# Reading edits to a minibinder against ParE

The target is plasmid stabilization system protein ParE, from Bacteroidota.

Target sequence: MEVKVLWSDTALGQLEDIYSYYKEKASPTVARKIVKKLIEVSLILESNPMVGVLEPLLKGRVYGKEYRFLVEKNYKIIYCFNANIVEVMAVFDARQNPEKLKALTD

Starting binder sequence: DEDDEEDEKLVDEAEKLVKKFYEKEFGPELANYIVYIRSPRAYEELKEFFSKKVGPKRQERLINKFFNKGKRKLMEELDEDQ

Every structure and binding outcome here is a prediction drawn from a computed interface, not a measurement.

## Design 1: E29→I

Q: Is this binder improved by E29→I?

A: It appears not; predicted binding stays about the same. In the binder's second helix, E29 has no steady partner, whereas isoleucine rests against target R32. Binder Y33 loses that same arginine, so the edit may largely trade one contact for another. The starting binder remains the parent, the best design so far and the base for further edits.

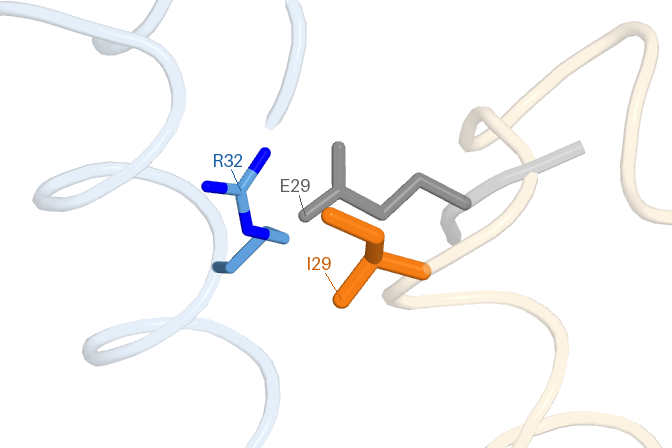
E29→I beside target R32, with the old side chain in gray, the new one in orange and the target in blue. In every panel, a dashed line is a polar contact in that particular model; the text follows the consensus of the predictions, so the two can differ.

## Design 2: R38→M and P40→W

Q: Would R38→M with P40→W be a step backward?

A: No, the prediction is more like standing still. Methionine at binder loop position 38 removes a positive charge near target K4 and keeps the backbone hydrogen bond to target W7, but loses target V5. In the third helix, tryptophan retains proline's contact with target L6, reaches target I85 and hydrogen-bonds to target E87. These look like useful changes, and the contacts do not explain the lack of benefit. Neither edit is kept.

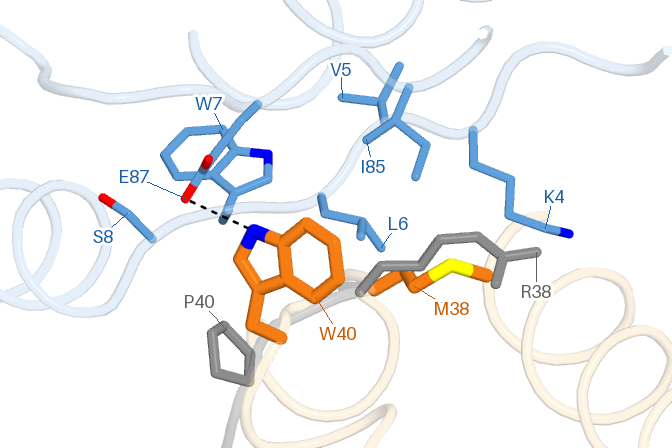
R38→M and P40→W with target K4, L6, W7, I85 and E87.

## Design 3: I34→W and R38→V

Q: True or false: compared with the parent, I34→W with R38→V changes binding very little.

A: False; predicted binding improves. In the binder's loop, I34 only grazes target I39, while the larger tryptophan reaches the nonpolar target residues L15 and V35. Valine keeps the contact with target L6 and the backbone bond to target W7, without placing a like charge beside target K4. Better burial and less repulsion may both help, but the binder also shifts position, and neither edit can take sole credit. This design becomes the parent.

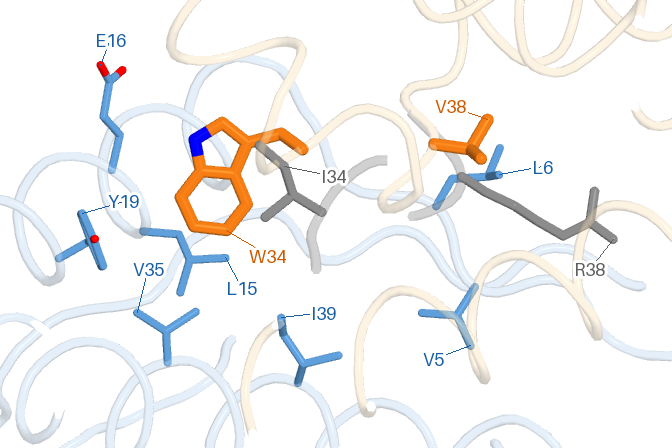
I34→W and R38→V with target L6, L15, V35 and I39.

## Design 4: L30→H and L78→D

Q: Do L30→H and L78→D improve complementarity at the interface?

A: No, modelled binding worsens. In the second helix, histidine exchanges a faint contact with target E16 for one with target Y19. In the fourth, L78 lies against target R32 and K36; aspartate gives up both and brings a negative charge near target E40. The binder shifts, and its W34 leaves target L15 and V35. Repulsion and lost packing are plausible causes, though the edits are not tested separately. The parent stays.

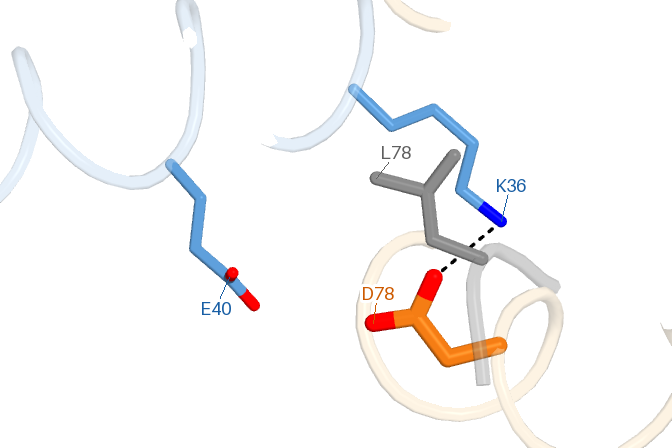
L78→D near target K36 and E40, with the old binder overlaid on the new pose.

## Design 5: F67→Q

Q: Gain, loss or no change from F67→Q?

A: A large predicted loss. From the fourth helix, F67 covers K4 and L6 on a target strand. Glutamine still meets K4 but no longer reaches L6. Because this edit stands alone, it shows that the position matters, probably because a broad nonpolar ring shields this surface better than a flexible, polar amide. F67 is retained.

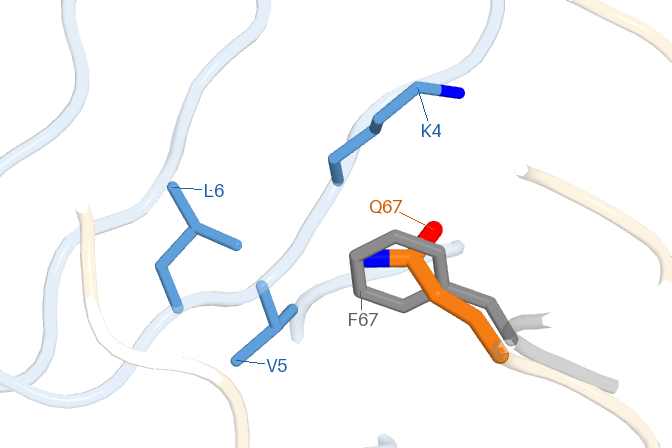
F67→Q beside target K4, V5 and L6.

## Design 6: I37→R

Q: Does I37→R damage binding to the target?

A: It does; predicted binding suffers. This binder loop residue touches target W7, L12 and I39 both before and after the edit. The partners are the same, but they are hydrophobic, and setting a charged group among them probably costs favorable interactions with water. Binder V38 and P40 also lose contact with target L6. The edit is dropped.

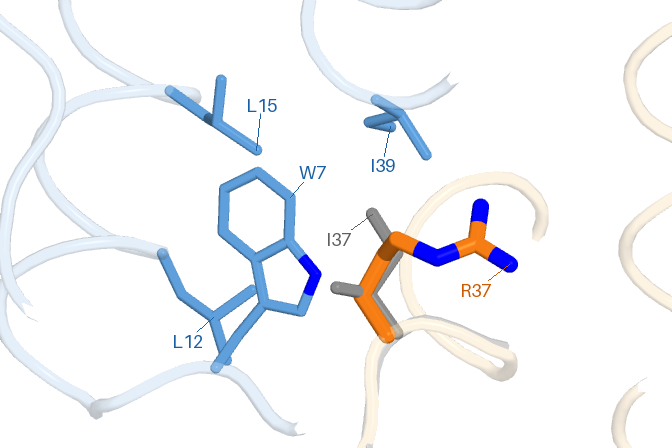
I37→R among target W7, L12, L15 and I39.

## Design 7: V38→Y, R41→Y and F67→D

Q: Is the binder improved by V38→Y, R41→Y and F67→D together?

A: It appears not; computed binding worsens. Tyrosine at 38 preserves valine's contacts, while tyrosine at 41, in the third helix, gives up a salt bridge to target D9. Aspartate at 67 forms a salt bridge with target K4 in place of the ring's packing against K4 and L6. Design 5 makes the missing ring a reasonable suspect, although three edits blur the cause. None is carried forward.

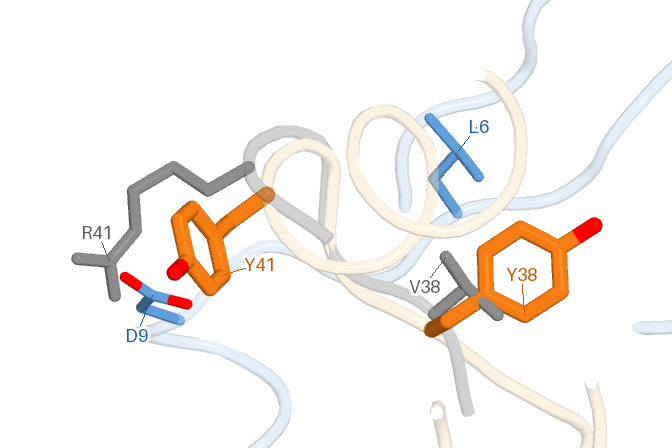
V38→Y and R41→Y with target L6 and D9.

## Design 8: V38→R and D81→N

Q: Would V38→R with D81→N be a step backward?

A: Yes, binding is predicted to worsen. Arginine keeps the backbone bond to target W7 but returns a positive charge to the neighborhood of target K4. Near the binder's C-terminus, neutral asparagine loses the salt bridge and backbone hydrogen bond that D81 makes with target R32. Either change in charge could account for the decline. The parent is unchanged.

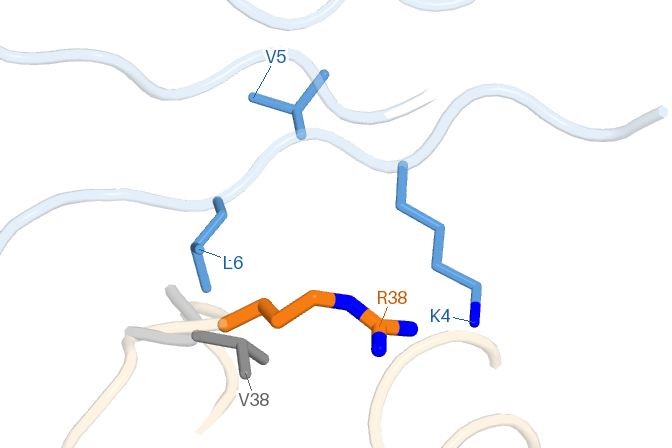
V38→R beside target K4, V5 and L6.

## Design 9: Y43→F and E77→D

Q: True or false: Y43→F with E77→D changes binding very little.

A: True, according to the prediction. In the third helix, phenylalanine meets target L6 and I85 just as tyrosine does, suggesting that the hydroxyl is dispensable. At position 77 in the fourth helix, neither acidic side chain has a steady target partner. These conservative edits are not kept.

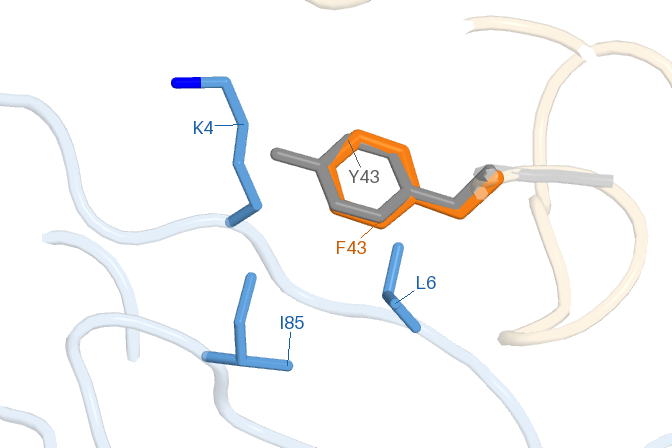
Y43→F with target K4, L6 and I85.

## Design 10: R41→N

Q: Does R41→N improve complementarity with the target?

A: No, predicted binding is essentially unchanged. The short, neutral asparagine only brushes target D9, so the salt bridge disappears. Elsewhere, binder E29 gains a hydrogen bond to target Y19 and a salt bridge to target K23. The bridge to D9 may be worth little, or its loss may be offset. The parent keeps R41.

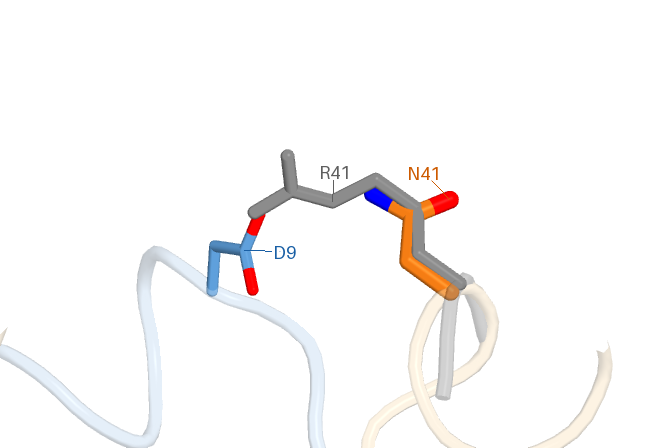
R41→N opposite target D9.

## Design 11: R41→K

Q: Gain, loss or no change from R41→K?

A: No appreciable change in modelled binding. Lysine preserves the positive charge yet finds no steady partner. Two different single edits have now removed the bridge to target D9 without a clear cost, which suggests that it contributes little, as is common for ion pairs exposed to water. The parent stays.

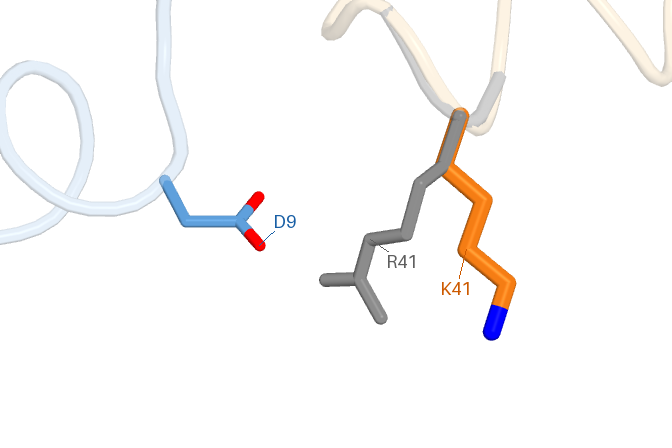
R41→K opposite target D9.

## Design 12: F26→V, I37→K and Q82→M

Q: Do F26→V, I37→K and Q82→M damage binding?

A: They do; predicted binding suffers severely. The binder cannot be placed reliably, so only the old contacts can guide us. In the parent, F26 in the first helix has no steady partner and the terminal Q82 just skims target R32, whereas I37 sits against target W7, L12 and I39. By analogy with design 6, a charge at 37 is the likeliest problem, though the other edits may contribute. All are discarded.

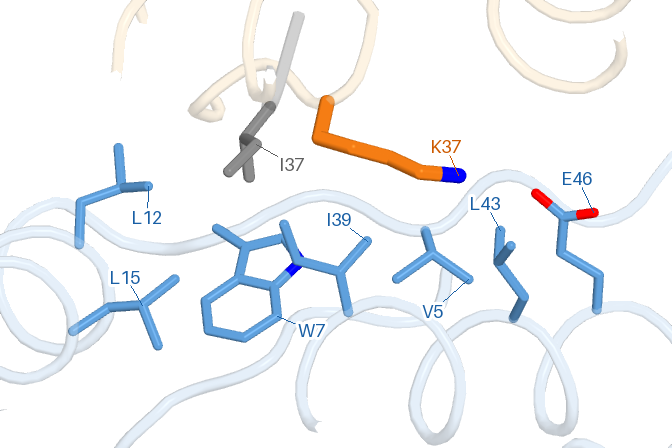
I37→K with target W7, L12, L15 and I39.

## Design 13: Y43→L, I63→A and F67→R

Q: Is the binder improved by Y43→L, I63→A and F67→R?

A: It appears not; computed binding is far worse, and there is no trustworthy arrangement to inspect. In the parent, Y43 contacts target L6 and I85, I63 in the fourth helix lightly touches target K4, and F67 covers target K4 and L6. The edits remove two aromatic rings from this region and could put arginine beside the target's lysine. Lost nonpolar cover and repulsion may act together. The parent stands.

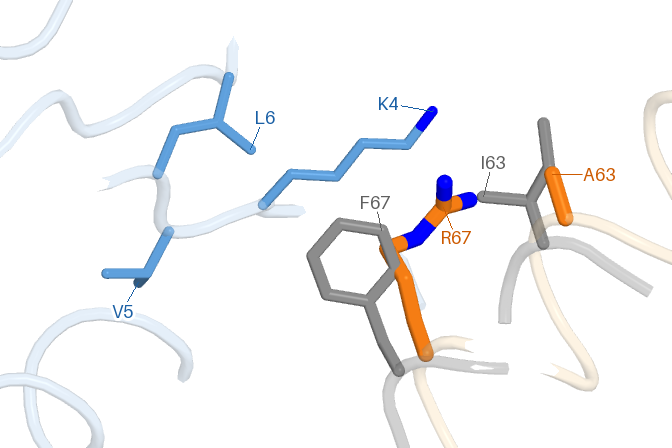
I63→A and F67→R with target K4, V5 and L6.

## Design 14: I37→A

Q: Would I37→A be a step backward?

A: No, a predicted step forward. Alanine keeps target W7 and I39 and lets go of target L12. Meanwhile, binder E29 gains a hydrogen bond to target Y19, and binder L30 settles against target E16 and Y19. A smaller, still nonpolar residue may let the neighboring helix seat better. Similar contacts appear in designs that do not improve, however, so they are an incomplete explanation. This design becomes the parent.

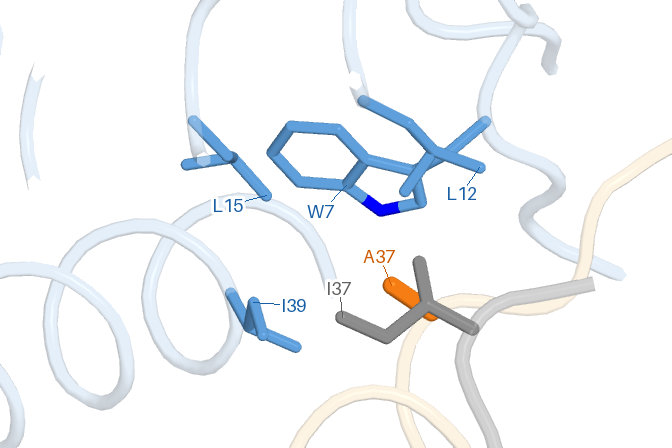
I37→A among target W7, L12, L15 and I39.

## Design 15: Y33→I, W34→I and P40→E

Q: True or false: Y33→I, W34→I and P40→E together change binding very little.

A: False; predicted binding improves. In the second helix, isoleucine at 33 loses tyrosine's hydrogen bond to target R32, but stays against target R32 and K36 and adds target Y19 and V35. Position 34 returns to isoleucine, leaving target L12, L15 and E16 for target I39. Glutamate at 40 only grazes target L6 and W7, where proline rested on L6.

Binder L78 also gains target K33 and K37. The branched side chains may fit the target's helices better, but no edit is isolated. Notice that binder F67 loses target L6 here, so that contact alone is unlikely to explain design 5. All three edits pass into the new parent.

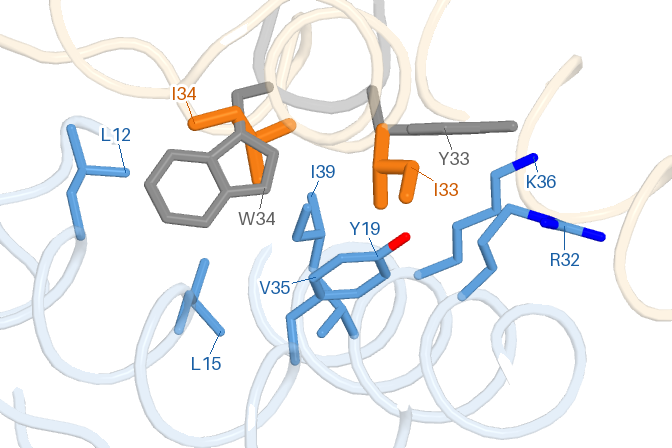
Y33→I and W34→I with target L12, L15, Y19, R32, V35, K36 and I39.

## Design 16: V38→F and F67→Y

Q: Do V38→F and F67→Y improve complementarity at the interface?

A: No, modelled binding worsens. Phenylalanine at 38 keeps valine's contacts with target L6 and W7. Tyrosine at 67 stays on target K4 and adds hydrogen bonds to target E46 and the backbone of target V5. Elsewhere, binder Y22 loses target L12, and binder I34 moves off target I39 toward L12 and L15. The contacts do not clearly explain the decline; extra bulk or the cost of burying a hydroxyl might outweigh the new bonds. Neither edit is kept.

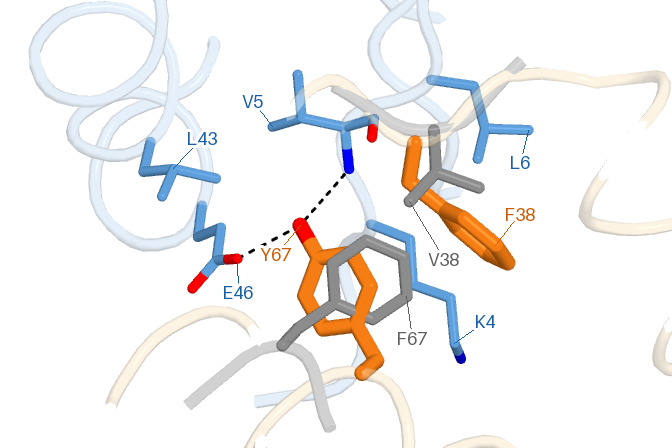
V38→F and F67→Y with target K4, V5, L6 and E46.

## What this target wants from a binder

The best overall is design 15, predicted to bind far better than the start. It carries Y33→I, I37→A, R38→V and P40→E.

Its sequence: DEDDEEDEKLVDEAEKLVKKFYEKEFGPELANIIVYAVSERAYEELKEFFSKKVGPKRQERLINKFFNKGKRKLMEELDEDQ

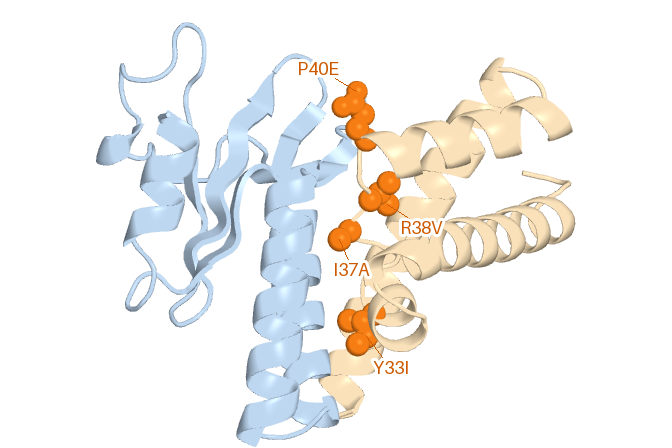
The whole final complex, with the target in pale blue, the binder in pale orange and side chains that differ from the start as orange spheres.

The clearest evidence concerns binder positions 37 and 67, where single edits change the outcome. At 37, facing target W7 and I39, the predictions favor a small nonpolar residue and disfavor a positive charge. At 67, over target K4, they favor phenylalanine: glutamine alone is very costly, and every combination that replaces it also fares worse.

At binder position 38, the predictions favor designs with a compact valine against target L6, alongside the backbone hydrogen bond to target W7. Against the target's helices, they favor aliphatic side chains, with binder I33 by target Y19 and V35, and binder L78 along target K36 and E40. Arginine or an aromatic ring at 38 and an acid at 78 look best avoided, although all these preferences come from combined edits.

The predictions are more tolerant of the changes tried at binder positions 29 and 41, and of losing the hydroxyl at 43. Overall, they favor nonpolar side chains of suitable size at the central positions over added bulk, hydrogen bonds or salt bridges.